# Reshaping a minibinder against ApaG

A tryptophan stands out among the β-strands that form this site on ApaG, a protein from Myxococcota. Around it lie an arginine, several glutamates and a scattering of valines.

Target sequence: MVVSTAITQGIRVTVSTVYVPTQSSPTEHRYVFAYTVRIANEGTEPAQLRTRHWIITHGSGKVEEVRGPGVVGQQPSLKPGEHFEYTSGCVLETPRGTMRGTYQMHRPDGRVFDAEIASFTLAMPHSLN

The starting minibinder, 63 residues long: DDDDEPEDVVVEIIRNKKGKIIMIEVLPANVSIKKIVSIKKIIKIIKTIKENGITREVLIIRV

Folding the sequences together gives this model.
Amino acid sequence: MVVSTAITQGIRVTVSTVYVPTQSSPTEHRYVFAYTVRIANEGTEPAQLRTRHWIITHGSGKVEEVRGPGVVGQQPSLKPGEHFEYTSGCVLETPRGTMRGTYQMHRPDGRVFDAEIASFTLAMPHSLN
Amino acid sequence: DDDDEPEDVVVEIIRNKKGKIIMIEVLPANVSIKKIVSIKKIIKIIKTIKENGITREVLIIRV
């Protein structure tokens, strides 16, 4: 189920994915995937997610980059032991590709760091139900 | 298991320079992504930002 995990300065980012056949159309080169991200503060200091940076690579080698504030309209603040979880969609032109990136995190004292989103594969399964 | 009652949801849609959707985020996390691509009506465009060939639109849709 989990397809990637990484920890940066106490912030663990865990991703799982699922192919969404009802929203996909291979004949139109549209492959929709849902991805669920869990962002957990396993450290000893608070951190707030401020921005996201995604790098999406299609099976063709085509690369898309996305930067923006927050996730799902939110910029969650995570105390030690807290987590935030959300699901979003990614649309590829190929039946497989990859995603990776970072979340820009802010400490209350103004320190800033990028929490890693370890690369993960989006792939249409061999058989569909 | 969700019923099919219409509801208004806030989404962020990200398009590449060709106008194709590359990412969809549902702003209340409890709404199924499967329903978002069946948009019945765009109610309002809240915000549009274009940067480096990427368009980010925040909008209210009825599904």

All structures and binding outcomes here come from computation, and none has been measured. Each variant is built on the parent, the best design so far, and compared with it. Changes are always in the binder.

## E12->R/V26->A/I42->L

E12 forms a salt bridge with target R52, V26 grazes target V72, and helix residue I42 has no lasting contact. What comes of a charge reversal and two modest hydrophobic swaps?

Result: The modelled interface improves greatly, and this becomes the parent. The binder shifts, setting L42 against target A34, T87 and S88, and R12 against V72. Binder L27 gains target V71, Q74 and F84. The added packing probably outweighs having R12 near another positive charge.

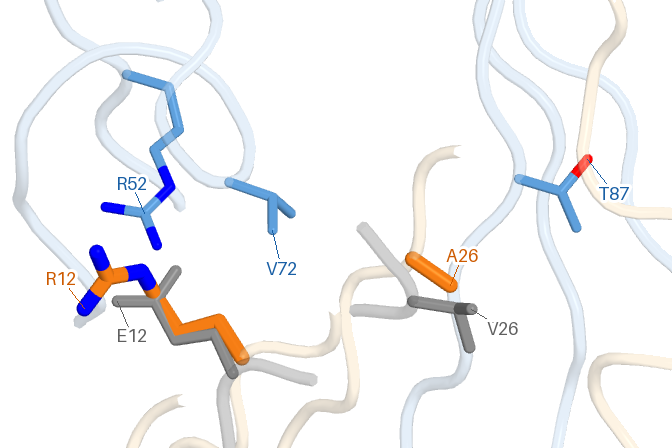
V26->A and E12->R by target R52, V72 and T87, with old side chains gray, new ones orange and target residues blue. The close-ups each come from a single predicted structure, whose polar contacts are dashed; the text goes by what most predictions agree on, which may be fewer bonds.

## V10->E/R12->E/K47->E

V10 and R12, on the first strand, cover target V72, while helical K47 brushes Q23. Can all three be glutamate?

Result: The set is predicted to be strongly deleterious. E12 restores the bridge to target R52, but binder E25 loses its own as the pose moves. Positions 10 and 12 both release V72, a likely cost.

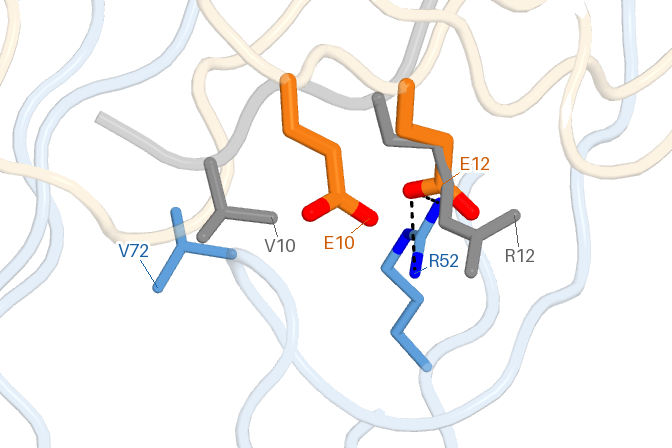
R12->E and V10->E beside target R52 and V72.

## I21->M/L42->Y/I46->M

Loop residue I21 skims target V91. In the helix, L42 rests on target A34, T87 and S88, and I46 on Q23. How do longer side chains fare?

Result: They are expected to reduce affinity sharply. M21 reaches V91, but Y42 and M46 lose the helix's packing and the binder moves. Tyrosine may be too bulky for leucine's place.

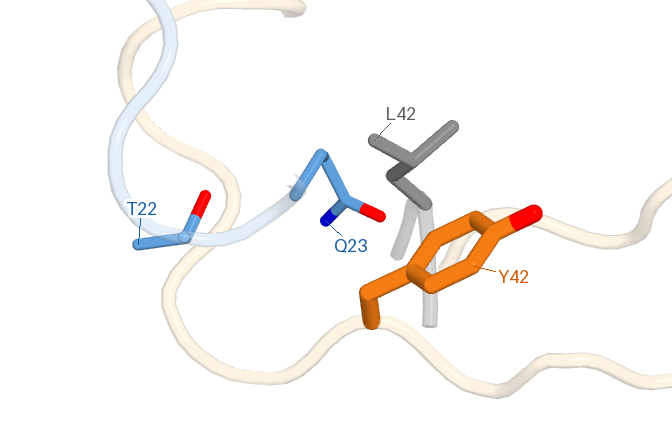
L42->Y near target T22 and Q23, with the old binder overlaid on the new pose.

## R12->E/I21->V/L42->I

R12 leans on target V72, I21 hardly meets V91, and L42 sits against A34, T87 and S88. What if 12 and 42 revert while 21 shrinks?

Result: This is computed to be highly unfavorable. E12 pairs with target R52, but I42 makes no stable contact and binder L27 slips off V71 and Q74. Isoleucine branches nearer the backbone than leucine, which may spoil the fit.

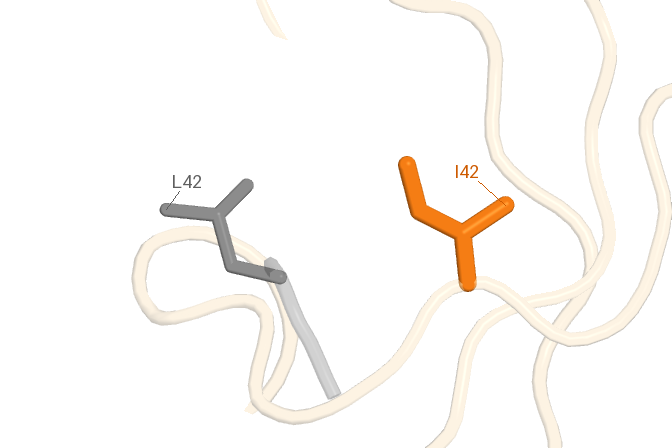
L42->I, with the old binder superimposed on the new pose.

## K20->R/K50->F

Loop residue K20 has no regular partner. Helical K50 hydrogen-bonds to target Q23, close to positively charged R30. What do arginine and phenylalanine do here?

Result: The pair is predicted to be beneficial and is carried forward. R20 forms a salt bridge with target E93, and F50 lies against Q23, R30 and V32. Either could help, one by pairing charges, the other by replacing repulsion with packing.

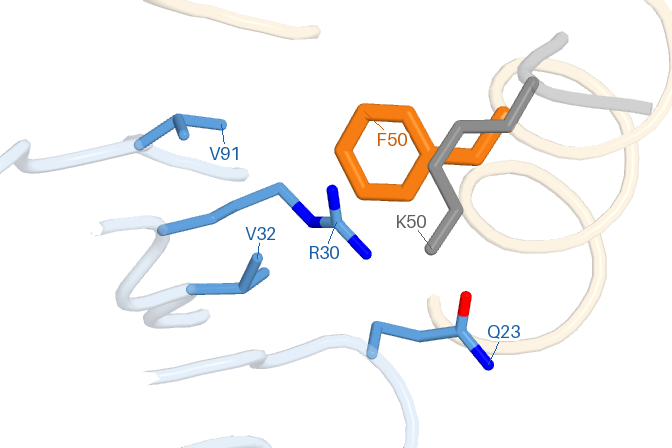
K50->F among target Q23, R30, V32 and V91.

## R20->Y/I22->V/M23->R

R20 pairs with target E93. On the second strand, I22 touches target E64 and V66, and M23 touches W54 and V66. What happens when the positive charge moves from 20 to 23?

Result: The modelled interface deteriorates badly. The E93 bridge disappears, and V22 keeps only its backbone bond to target V91. R23 hydrogen-bonds to target Y35 and S88, but its charge probably suits neither the hydrophobic patch nor nearby R52.

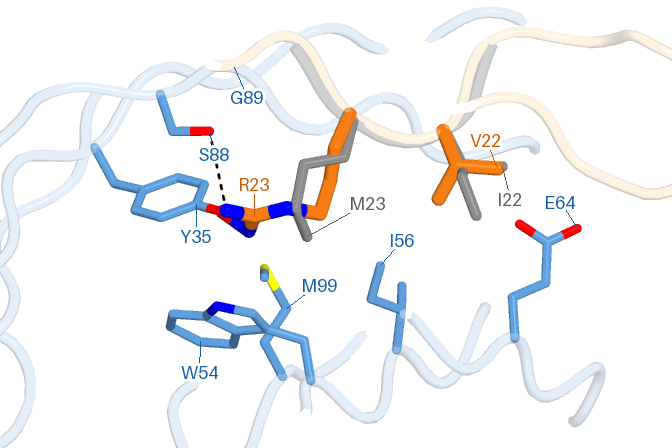
M23->R and I22->V with target Y35, W54, I56, E64 and S88.

## N16->Q/I24->Y/A26->N

Loop residue N16 hydrogen-bonds to target E64, while I24 and A26 pair with the backbone of target G89 and T87. Is there room for larger residues?

Result: The changes are predicted to diminish binding severely, and the binder cannot be placed reliably. Crowding between the paired strands is one possible cause.

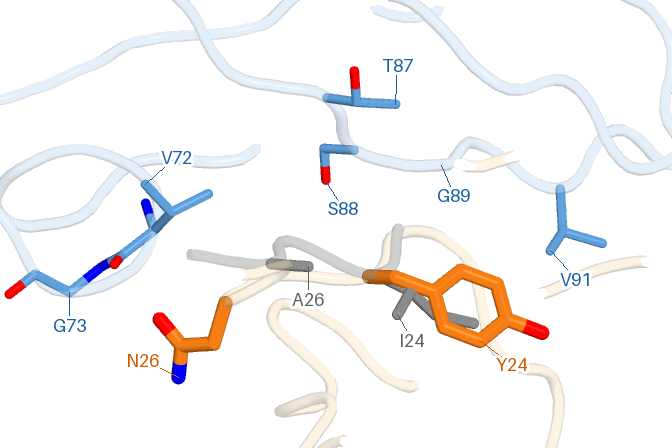
A26->N and I24->Y near target V72, T87, S88 and G89.

## I22->V/L27->E

I22 contacts target E64 and V66, and L27, further along the strand, nestles among V71, V72, Q74, F84 and Y86. What follows from trimming one and charging the other?

Result: The variant is computed to be unfavorable. V22 loses V66, and E27 touches only target V72 and G73. A carboxylate likely matches this largely nonpolar pocket poorly.

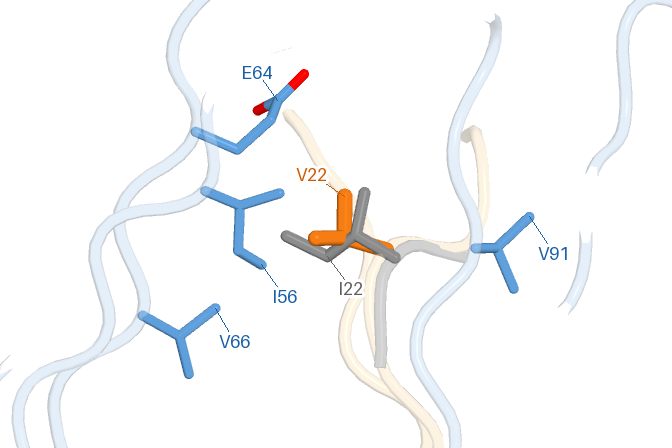
I22->V beside target I56, E64, V66 and V91.

## I22->H/I24->Q/L27->K

I22 and I24 pair with the backbone of target V91 and G89, and L27 fills the pocket by F84. Can this strand be more polar?

Result: Affinity is expected to fall steeply, and no dependable pose emerges. The backbone pairing may need support from hydrophobic side chains.

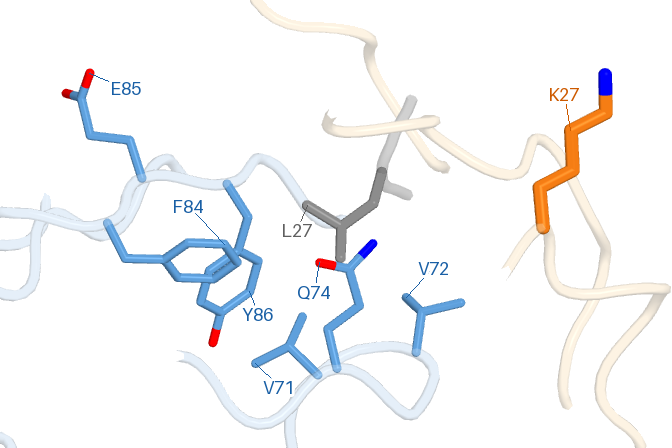
L27->K, overlaid on the parent's pose, among target V71, V72, Q74, F84 and Y86.

## I21->V/A26->G/L42->I

I21 lightly touches target V91, A26 bonds to the backbone of T87, and L42 meets A34, T87 and S88. How much do three conservative changes matter?

Result: Together they are predicted to be very deleterious. The pose shifts, and none of the three holds a contact. Flexible glycine may loosen the strand, while isoleucine again seems a poor substitute at 42.

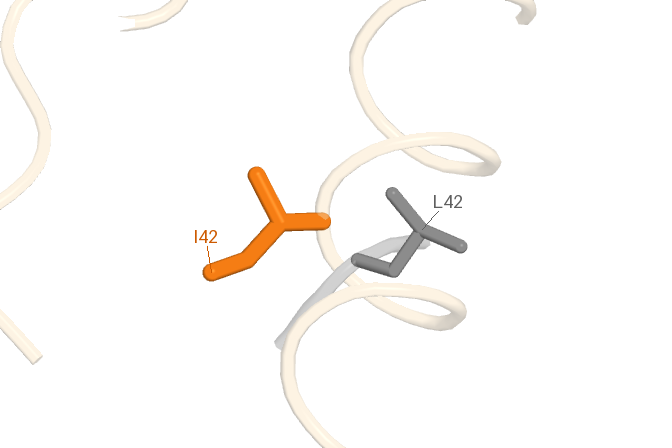
L42->I, with the old binder aligned to the new pose.

## I24->V/L42->E/F50->R

The I24 backbone bonds to target S88 and G89. L42 lies over target A34, T87 and S88, and F50 over Q23, R30 and V32. Does a charged helix face suit this surface?

Result: The modelled interface worsens considerably. V24 keeps the G89 bond, but E42 and R50 disengage. Burying glutamate is probably costly, and target R30 may repel the arginine.

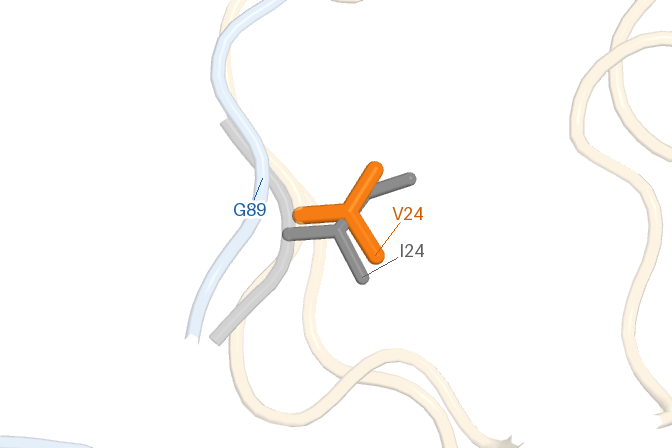
I24->V next to target G89.

## N16->Y/I39->Y/I43->F

N16 bonds to target E64, and helix residues I39 and I43 touch target A34 and V20, respectively. What do aromatic rings offer?

Result: They are computed to be strongly unfavorable. The rings may be too large, but with no trustworthy pose, contacts cannot settle the cause.

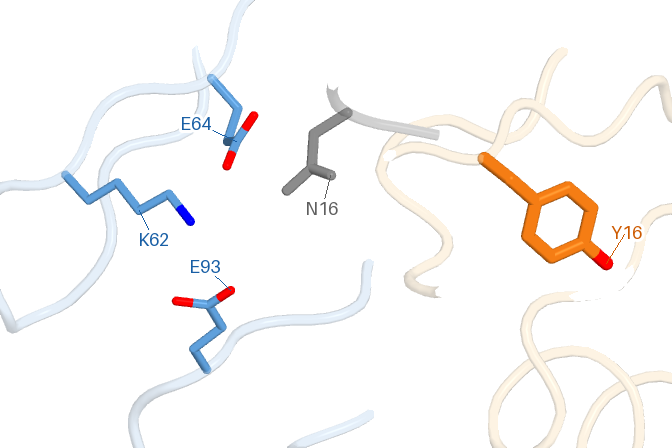
N16->Y, placed on the parent's pose, near target K62, E64 and E93.

## I14->S/V31->P/I36->P

Strand residue I14 rests on target V66. In the loop before the helix, V31 grazes target Q74 and I36 contacts E85. How do a serine and two prolines perform?

Result: The trio is expected to enhance affinity, making this the new parent. S14 retains V66, P31 still grazes Q74, and P36 adds target Y86. These small differences explain little, though the prolines may stiffen the loop in a useful shape.

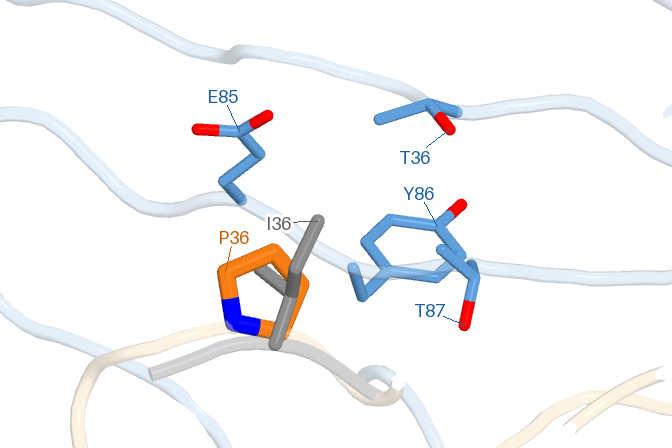
I36->P with target T36, E85, Y86 and T87.

## R12->E/V58->R

R12 covers target V72 near R52, while V58, on the third strand, has no persistent contact. What if 12 turns acidic and 58 basic?

Result: The combination is predicted to be neutral, so the parent stays. E12 bridges to R52 and this time keeps V72, which R58 also touches. Covering that valine may matter more than the charge at 12.

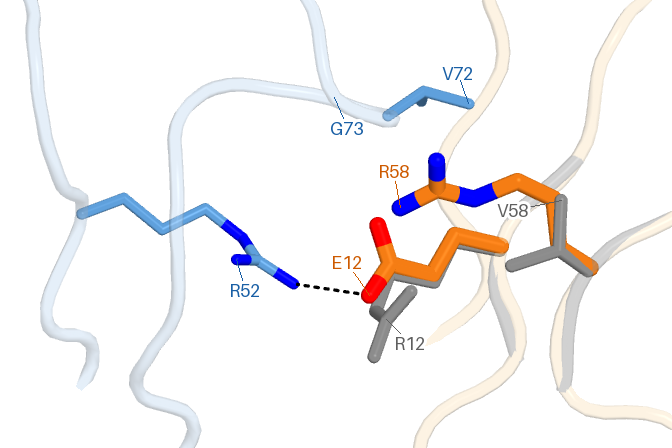
R12->E and V58->R by target R52, V72 and G73.

## A26->L/I43->S/I46->T

A26 pairs with target T87, I43 contacts V20, and I46 meets Q23 and V32. What about a bulkier strand and a more polar helix?

Result: Predicted binding drops markedly. L26 loses the backbone bond, S43 trades V20 for a backbone bond to Q23, and T46 gives up V32. Weaker strand pairing and lost hydrophobic contact plausibly both contribute.

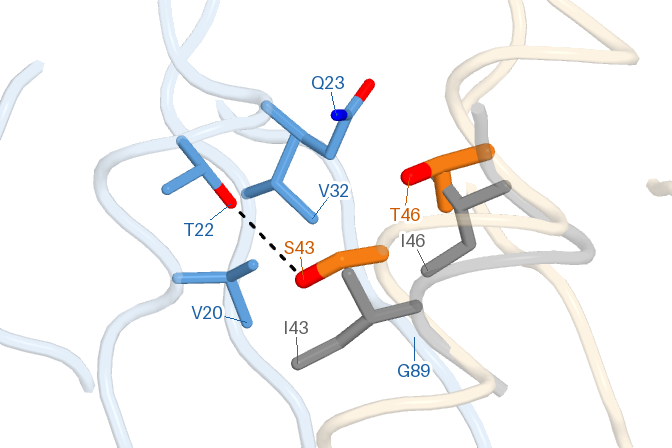
I43->S and I46->T near target V20, Q23 and V32.

## E25->Q/L27->F/I46->N

Strand residue E25 forms a salt bridge with target R52, L27 occupies the pocket by F84, and I46 touches Q23 and V32. Can two amides and a ring stand in?

Result: The variant is computed to be far less favorable. Q25 and N46 hydrogen-bond to R52 and Q23, but N46 leaves V32, and F27 reaches only target V72 and G73. The new bonds apparently cannot repay the lost packing and charge pair.

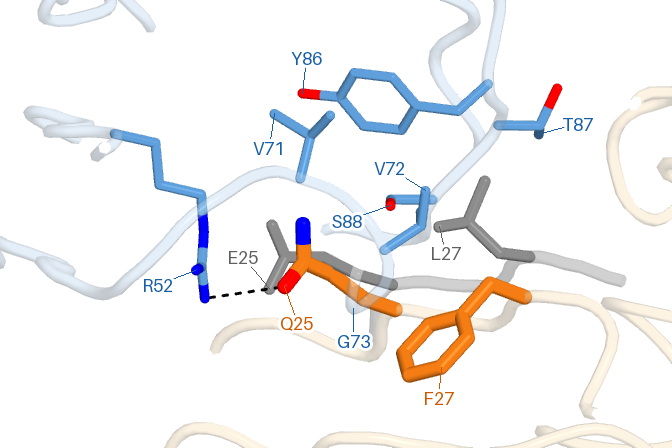
L27->F and E25->Q with target R52, V71, V72, G73 and Y86.

## L27->W/K47->H

L27 contacts target V71, V72, Q74, F84 and Y86, while K47 lies against Q23. How do tryptophan and histidine compare?

Result: They are expected to reduce affinity. H47 gains a hydrogen bond to Q23, but W27 meets only target V72 and G73. As with phenylalanine, the ring seems unable to enter leucine's pocket.

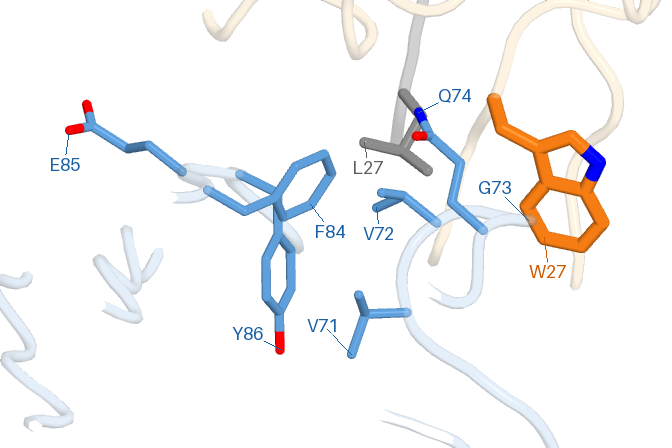
L27->W beside target V71, V72, G73, Q74, F84 and Y86.

## R12->I/N16->K/V37->H

R12 touches target V72, N16 bonds to E64, and loop residue V37 bonds through its backbone to T87. What do isoleucine, lysine and histidine bring?

Result: The modelled interface deteriorates. I12 keeps V72 without the repulsion from target R52, and H37 keeps its backbone bond. K16 touches E64 without bonding, and binder I22 and I24 lose target V66 and S88, respectively, which may explain the decline.

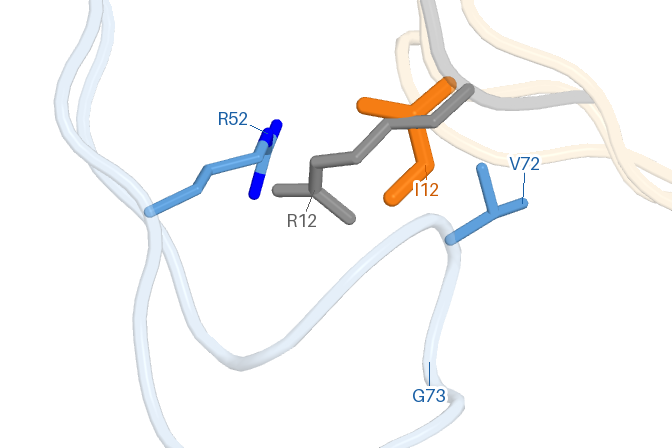
R12->I near target R52, V72 and G73.

## What ApaG wants from a binder

The best design combines E12->R/V26->A/I42->L, K20->R/K50->F and I14->S/V31->P/I36->P. Its interface is confidently modelled, and it is predicted to bind far better than the start.

Final sequence: DDDDEPEDVVVRISRNKKGRIIMIEALPANPSIKKPVSIKKLIKIIKTIFENGITREVLIIRV

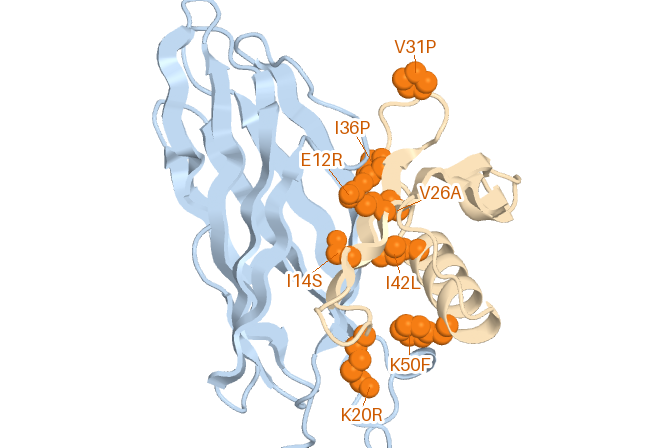
The final complex, with the target pale blue, the binder pale orange and changed side chains as orange spheres.

The predictions favor a binder that extends the target's sheet, pairing I22, I24 and A26 with target V91, G89 and T87. Along that strand they favor isoleucines at 22 and 24, a small alanine at 26, nonpolar M23 against target W54, and acidic E25 opposite target R52.

Two binder leucines appear central: L27 in the pocket lined by target V71, F84 and Y86, and L42 against target A34, T87 and S88. Every variant replacing either is predicted to diminish binding, although each carries other changes too.

Around this core, the models favor a hydrophobic helix face of I39, I43, I46 and F50, and side chains at 10 and 12 that cover target V72. The preferred loops carry prolines at 31 and 36, asparagine at 16 for target E64, and arginine at 20 for target E93. The predictions argue against charges or rings at 27 and 42, isoleucine at 42, glycine or bulk at 26, and trading hydrophobic packing for extra hydrogen bonds.